Scientist: The target is an Arm DNA-binding domain-containing protein from Gammaproteobacteria: MALSDTKLRGLYGKPYSGPAEITEGDGLSVRITPAGTITFQYRYRWNGKPVRLTVGRYPSTSLKYARVIVGEMRALYM

The starting antibody Fv, numbered sequentially along each chain (H: heavy, L: light; target residues take no prefix), is: VH: EVKLLESGPGLVQPSQTLSLTCTVSGFSDTIYVDSWVRQPPGKGLEWIAAIVFWGKKLYNSALKSRLSINRDTSKSQVFLKMNSLQTEDTAIYFCTRLDIIQFRFYWGPGTMVTVSS VL: DIQMTQSPPSLSASLGDKVTITCQASQDISIVLAWYQQKPGKAPRQLIRYADVLMLGTPSRFSGSGSGRDFSFSISNVASEDIASYYCLQTRKGFTFGAGTKLEIK

Here is the predicted structure of the unmutated complex.
Amino acid sequence: MALSDTKLRGLYGKPYSGPAEITEGDGLSVRITPAGTITFQYRYRWNGKPVRLTVGRYPSTSLKYARVIVGEMRALYM
Amino acid sequence: EVKLLESGPGLVQPSQTLSLTCTVSGFSDTIYVDSWVRQPPGKGLEWIAAIVFWGKKLYNSALKSRLSINRDTSKSQVFLKMNSLQTEDTAIYFCTRLDIIQFRFYWGPGTMVTVSS
Amino acid sequence: DIQMTQSPPSLSASLGDKVTITCQASQDISIVLAWYQQKPGKAPRQLIRYADVLMLGTPSRFSGSGSGRDFSFSISNVASEDIASYYCLQTRKGFTFGAGTKLEIK
């Protein structure tokens, strides 16, 4: 997995110049702003079109719960 | 403020079809599951049917042959039909909406359905 | 369908006791389990999400634990307002309530 709690803790609230999006797999990704704001997103297809859904913000939404939410979304979609 | 309200017939006779409506207001998110749950007098909660926001339907397998769940998203309404009613179907019927992101359920107050001749 | 086995079906406690209710799932449900309190004539009130996370407004004397198949719910320092029935709900695959536990105060 490309994400870890340690990595997110190191990035949160700090100046950031890396890629704006880091993907984990299974549709979960984070979007990171230059100010270090971290947003969890679920990427899926709806009627053939790509959709991005915000599932929470770090740290109020943990990586653990973001993974659970995406798992539930995938289960309901399939 | 999110509000759910059930409406139904109150008293119905055996062999008839139950029709229930749930009206939802105050909910702004698009990622949700609507469900019907019933509770016979003095007994526990039984989930009976659900409809996911993009249209997938789920039914309690023991009741599936008698159930139909539908919705009108433009009116924010969810409907339940249950065929071939029996006295054992007497219960309070609740609707509930799950906000998937928050894992939070919003409940209506329930409507009593009595199946009696 | 996933079955949820909830124990005990009823319990009697004194004020100030700690009580524990368990739910066992027939399949792995990760942490996708909620706990509910229901008082007579009212809709269920959700107390806990994700097995162990208190909903806003849930008193801290309530707690939950578990993952996979085995889950516990506890009330420490039981108070008279805790007289109710309690239910677990799994939503990992379909929706299944436990049979419920009726709590009485002696």

Colleague: All structures and outcomes here are computed predictions rather than measurements.

Scientist: What does L:Val32His do?

Colleague: It is predicted to impair binding. The valine in CDR-L1 packs against the target's helical Glu72, while the histidine design has no reliable pose. The larger ring may not fit there.

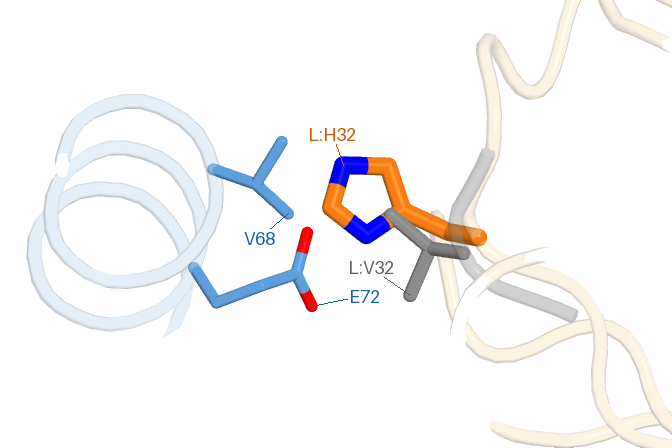
L:Val32His near Val68 and Glu72, overlaid on the parent pose, with the old side chain gray, the new one orange and target residues blue. The close-ups each come from a single predicted structure, whose polar contacts are dashed; the text goes by what most predictions agree on, which may be fewer bonds.

Scientist: And H:Trp54Met, in CDR-H2?

Colleague: Predicted binding is about unchanged, so the parent sequence stays. Tryptophan lies against Trp46, Met73, Leu76 and Tyr77. Methionine keeps Trp46 and Tyr77 and adds Tyr44, suggesting that a flexible hydrophobic chain can also serve this aromatic patch.

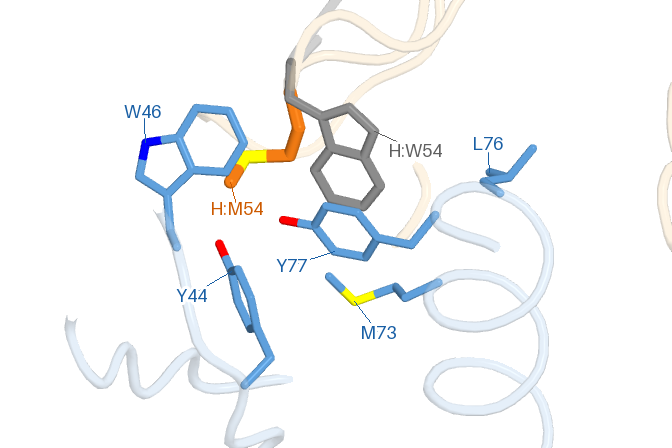
H:Trp54Met with Tyr44, Trp46, Met73, Leu76 and Tyr77.

Scientist: What about H:Phe53Ile + L:Ile31Phe + L:Val53Trp?

Colleague: The modelled interface deteriorates, leaving no dependable pose. H:Phe53 has no steady contact to lose, but L:Ile31 and L:Val53 both rest on Tyr65, the former also on Val68. Large rings might crowd that helix, though no single mutation can be blamed.

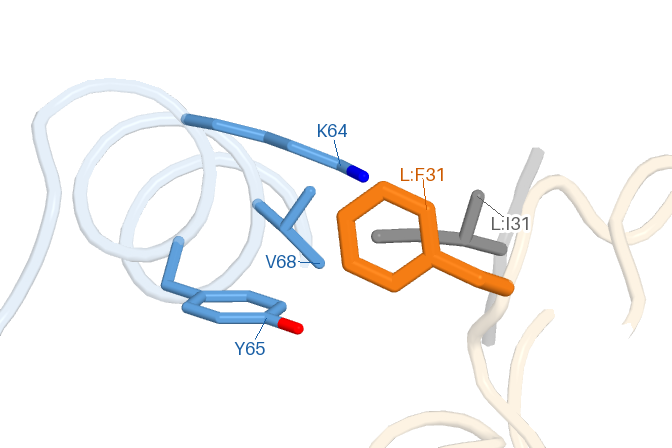
L:Ile31Phe with Lys64, Tyr65 and Val68.

Scientist: How does H:Phe53Trp + H:Trp54Phe fare?

Colleague: Predicted binding is much stronger, and this becomes the parent sequence. Unlike the phenylalanine it replaces, H:Trp53 engages the target, hydrogen-bonding to Tyr44 and packing on Leu53 and Met73. H:Phe54 retains Trp46 and Tyr77. The rings seem to divide the patch between them, with indole supplying a hydrogen-bond donor that phenylalanine lacks. Elsewhere, H:Ile101 reaches Ile69, and Glu72 trades its salt bridge with L:Arg92 for a hydrogen bond with L:Thr91.

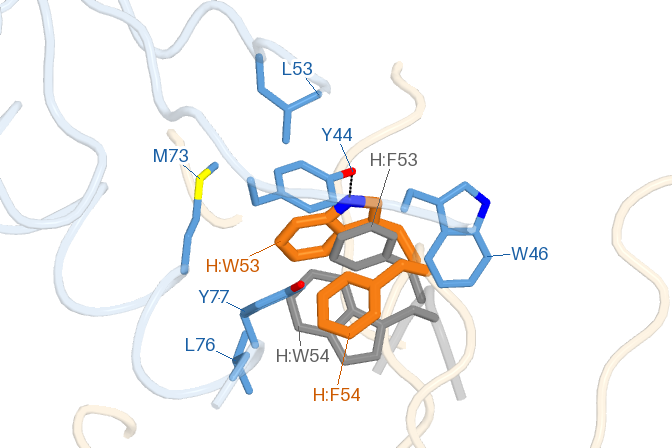
H:Phe53Trp + H:Trp54Phe with Tyr44, Trp46, Leu53, Met73, Leu76 and Tyr77.

Scientist: Next, H:Phe54Ser + L:Tyr50Leu?

Colleague: The modelled interface deteriorates sharply. Serine keeps Tyr77 but loses Trp46, and leucine keeps Tyr65 but loses Val68. Despite some new packing nearby, the hydrogen bonds from H:Trp53 to Tyr44 and from H:Lys56 to the Leu76 backbone also go. The smaller side chains probably leave hydrophobic surface uncovered.

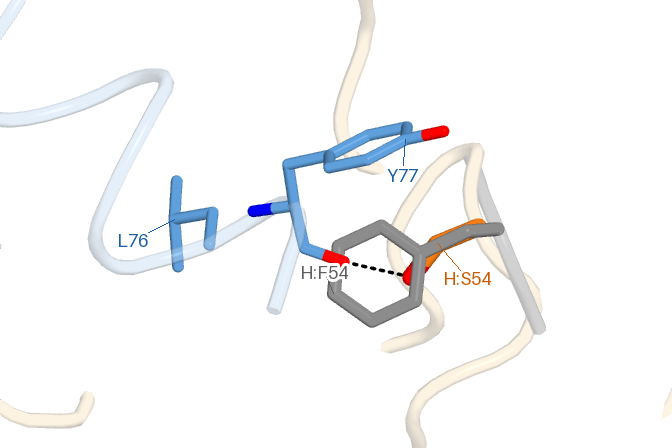
H:Phe54Ser with Leu76 and Tyr77, the old binder overlaid on the new pose.

Scientist: What happens with L:Thr91Asp + L:Arg92Glu, in CDR-L3?

Colleague: The pair is predicted to be harmful. Threonine's hydrogen bond to Glu72 gives way to a carboxylate beside that acidic residue, while position 92 only grazes the helix before and after. Charge repulsion plausibly outweighs a new hydrogen bond from L:Tyr50 to Glu72.

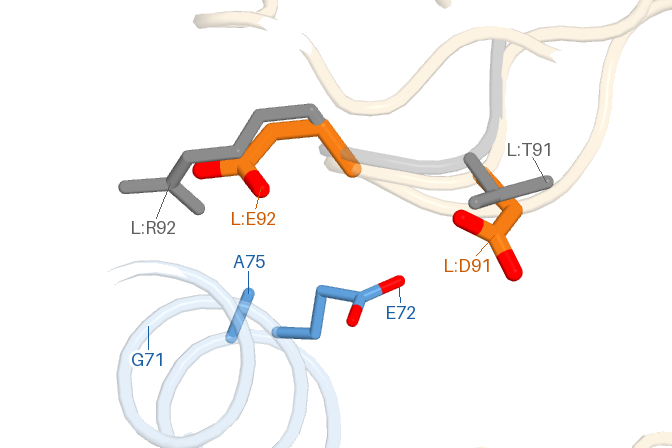
L:Thr91Asp + L:Arg92Glu with Gly71, Glu72 and Ala75.

Scientist: And H:Phe103Tyr + L:Thr91Ile?

Colleague: Predicted binding is far weaker. Isoleucine has no hydroxyl to continue threonine's hydrogen bond to Glu72, and tyrosine loses phenylalanine's faint touch on the same residue. Depriving that carboxylate of a partner may be the cost.

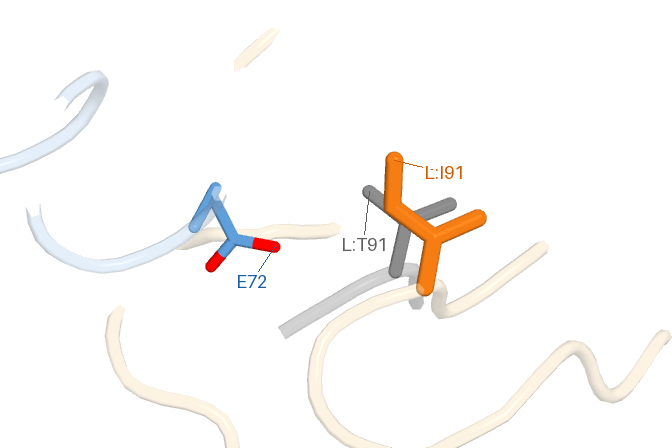
L:Thr91Ile with Glu72.

Scientist: How about H:Phe54Trp + H:Lys57Ile + H:Ile101Val?

Colleague: They are predicted to impair binding severely, with no trustworthy pose. In the parent sequence, H:Phe54 covers Trp46 and Tyr77, H:Ile101 covers Val55, Ile69 and Met73, and H:Lys57 has no steady contact. Adjacent tryptophans might crowd each other, but the cause is unresolved.

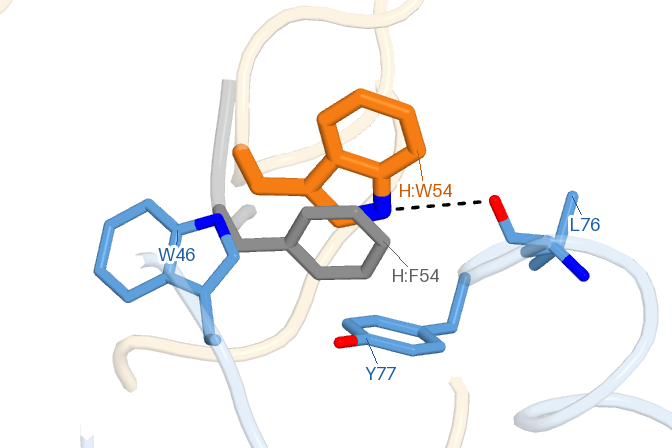
H:Phe54Trp with Trp46, Leu76 and Tyr77.

Scientist: What does H:Asp34Leu do, in CDR-H1?

Colleague: It is predicted to be harmless, without any gain, and is not kept. Neither side chain contacts the target steadily, which probably explains why removing the charge matters so little.

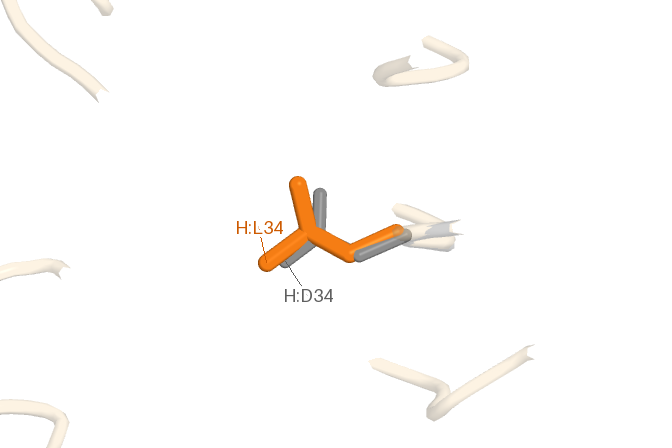
H:Asp34Leu, with no target residue close enough to draw.

Scientist: And H:Phe103Leu + L:Asp52Phe?

Colleague: Predicted binding is weaker. Old and new side chains alike only brush the target, H:103 at Glu72 and L:52 at Tyr65, while L:Arg92 gains packing on Gly71. These contacts do not explain the decline.

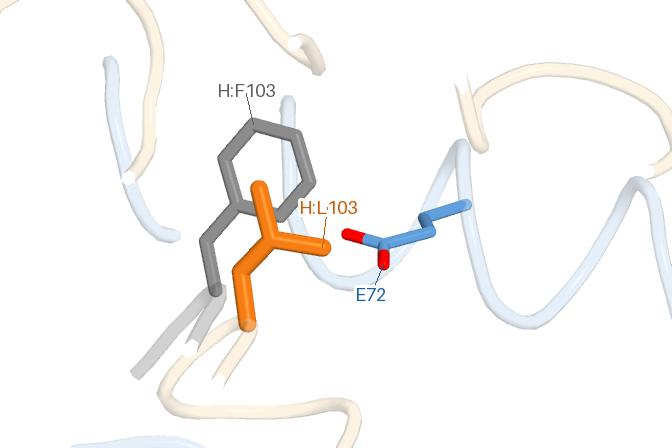
H:Phe103Leu with Glu72.

Scientist: What of H:Phe54Trp + L:Asp52Ser?

Colleague: The modelled interface deteriorates greatly. Tryptophan keeps Trp46 and Tyr77, and serine skims Tyr65 as aspartate did. L:Val53 gains Tyr65, but H:Trp53 loses Leu53 and H:Ile101 loses Ile69. Tryptophan at 54 is workable in the starting design, so any trouble from it may depend on having H:Trp53 next door.

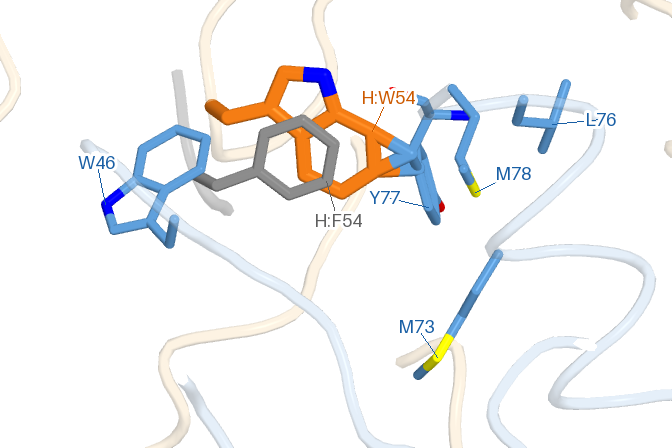
H:Phe54Trp with Trp46, Met73, Leu76, Tyr77 and Met78.

Scientist: Then H:Trp53Tyr + L:Tyr50Met?

Colleague: This is predicted to be very harmful, and no convincing pose emerges. Tyrosine may not span Tyr44, Leu53 and Met73 as tryptophan does, and methionine removes the flat ring lying on Tyr65 and Val68. Either could be responsible.

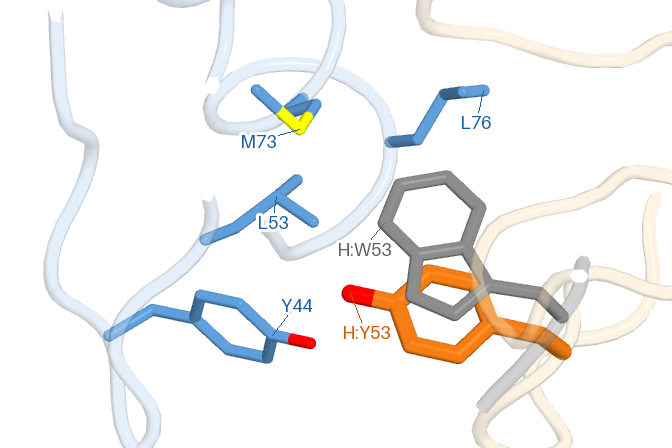
H:Trp53Tyr with Tyr44, Leu53, Met73 and Leu76.

Scientist: How does H:Ile31Leu + H:Val52Ala + L:Val53Thr turn out?

Colleague: Predicted binding is weaker. Leucine adds Met73 to the existing Leu53 contact, and threonine turns a light touch on Tyr65 into a hydrogen bond. However, alanine cannot reach Leu76 as valine does, and H:Ile101 slips off Ile69. The lost packing may outweigh the gains.

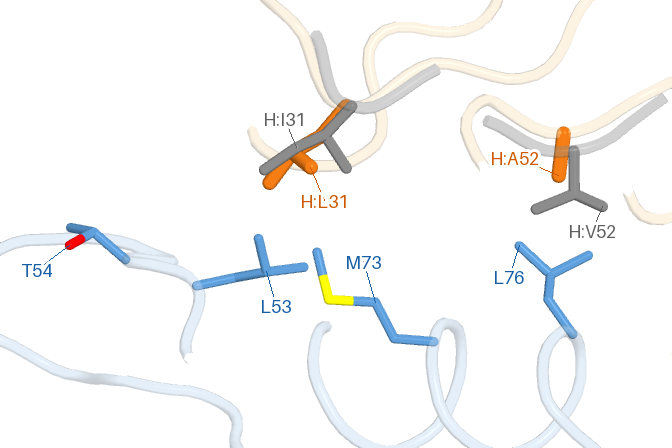
H:Ile31Leu + H:Val52Ala with Leu53, Thr54, Met73 and Leu76.

Scientist: And H:Phe54Val + H:Ile101Tyr + L:Val53Trp?

Colleague: The modelled interface deteriorates badly, and the pose becomes uncertain. Valine removes the ring against Trp46 and Tyr77, tyrosine adds bulk where isoleucine fits among Val55, Ile69 and Met73, and tryptophan enlarges a residue at the edge of Tyr65. Both gaps and crowding are plausible.

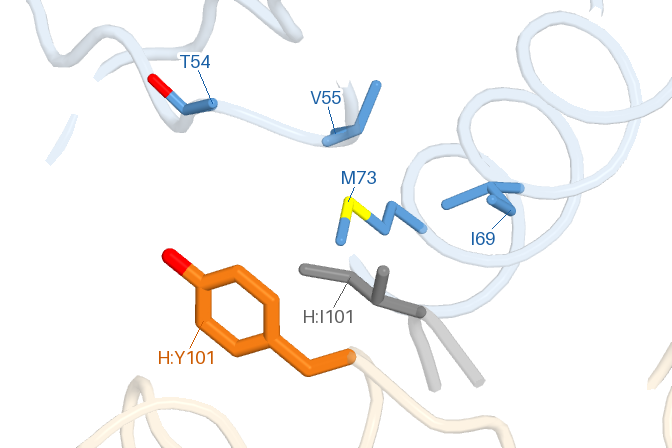
H:Ile101Tyr with Thr54, Val55, Ile69 and Met73, overlaid on the parent pose.

Scientist: What about H:Ile101Thr, in CDR-H3?

Colleague: It is predicted to improve binding and is carried forward. The smaller, more polar threonine keeps Val55 on the target's strand but releases Ile69 and Met73. H:Trp53 gains Leu76 while losing its Tyr44 hydrogen bond, and H:Ile100 loses Met73. The contacts offer no clear reason for the improvement.

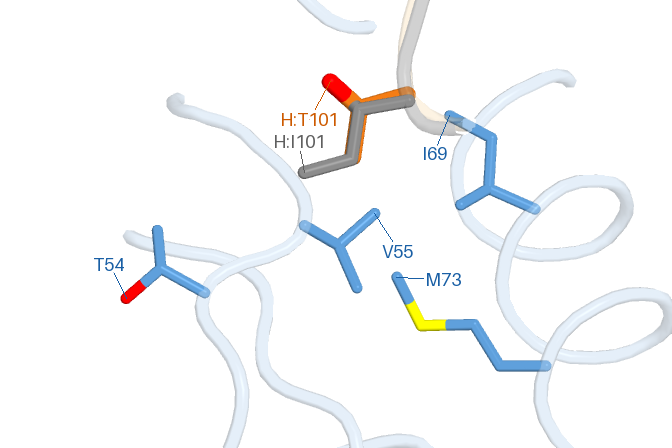
H:Ile101Thr with Thr54, Val55, Ile69 and Met73.

Scientist: Next, L:Tyr50Phe + L:Thr91Phe + L:Arg92Met?

Colleague: Predicted binding holds steady, and so does the parent sequence. L:Phe50 keeps Tyr65 and Val68 and adds Ile69, suggesting the hydroxyl is dispensable. L:Thr91 now only grazes Glu72, as does its replacement. Methionine gives up arginine's hydrogen bond to the Gly71 backbone but removes a positive charge near Arg74, while H:Trp53 regains its bond to Tyr44. The effects may cancel.

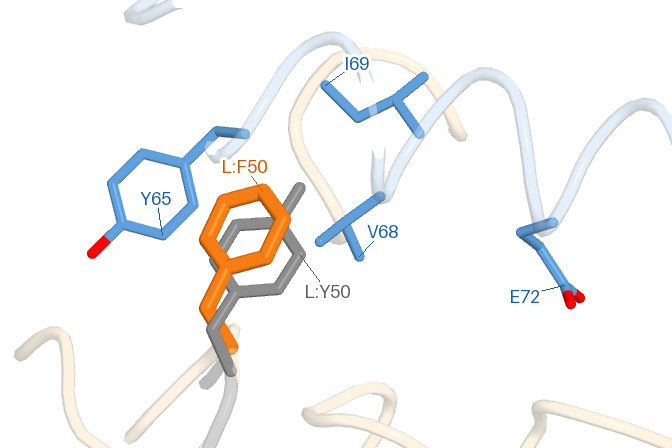
L:Tyr50Phe with Tyr65, Val68, Ile69 and Glu72.

Scientist: And H:Leu98His + L:Val32Ala + L:Gly94Leu?

Colleague: The modelled interface improves, giving a new parent sequence. H:His98 hydrogen-bonds to Glu72, where leucine made no steady contact. L:Ala32 withdraws from Glu72 and just brushes Val68, while L:Leu94 newly grazes Leu76. H:Ile100 also regains Met73, and L:Ile31 reaches Lys64. A polar partner for Glu72, with more room around it, is a plausible explanation, though no mutation is isolated.

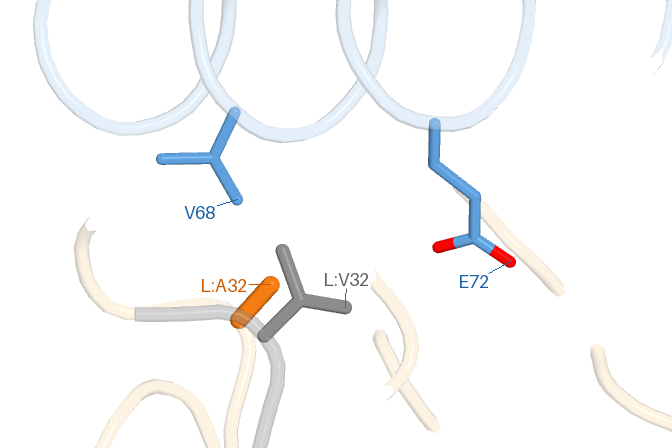
L:Val32Ala with Val68 and Glu72.

Scientist: What does H:Val52Ile + H:Leu58Phe do?

Colleague: The pair is predicted to be neutral and is not kept. Isoleucine packs on Leu76 as valine does, phenylalanine turns a glancing contact there into packing, and H:Ile100 reaches Ile69. Leu76 may already be adequately covered.

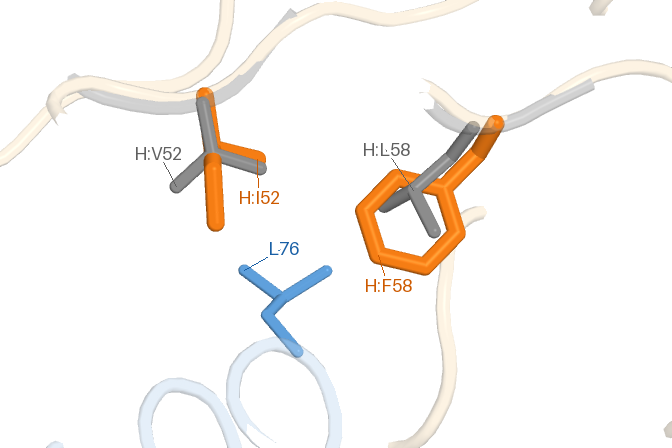
H:Val52Ile + H:Leu58Phe with Leu76.

Scientist: Which design is best overall?

Colleague: The one carrying H:Phe53Trp + H:Trp54Phe + H:Leu98His + H:Ile101Thr + L:Val32Ala + L:Gly94Leu. Its modelled interface is confident, and predicted binding is far stronger than at the start: VH: EVKLLESGPGLVQPSQTLSLTCTVSGFSDTIYVDSWVRQPPGKGLEWIAAIVWFGKKLYNSALKSRLSINRDTSKSQVFLKMNSLQTEDTAIYFCTRHDITQFRFYWGPGTMVTVSS VL: DIQMTQSPPSLSASLGDKVTITCQASQDISIALAWYQQKPGKAPRQLIRYADVLMLGTPSRFSGSGSGRDFSFSISNVASEDIASYYCLQTRKLFTFGAGTKLEIK

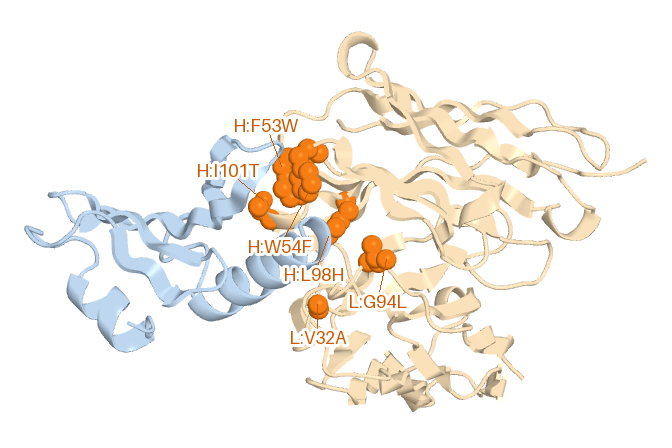
The final complex, with the target pale blue, the binder pale orange and side chains that differ from the start as orange spheres.

Scientist: So what does this target want from a binder?

Colleague: The predictions favor tryptophan at H:53 against Tyr44, Leu53 and Met73, paired with phenylalanine at H:54 against Trp46 and Tyr77. Around them, aliphatic H:Ile31 and H:Ile100 cover Met73, H:Val52 covers Leu76, and H:Lys56 hydrogen-bonds to the backbone from Leu76 to Met78. Threonine is preferred over isoleucine at H:101, beside Val55.

On the light chain, they favor an aromatic ring at L:50 and isoleucine at L:31 over Tyr65 and Val68. Glu72 appears to suit a hydrogen-bond donor such as H:His98, accompanied by a small residue at L:32.

They disfavor histidine at L:32, acidic residues near Glu72, adjacent tryptophans at H:53 and H:54, and small side chains at H:52 or H:54. Apart from the first, those warnings come from combined mutations and are less certain.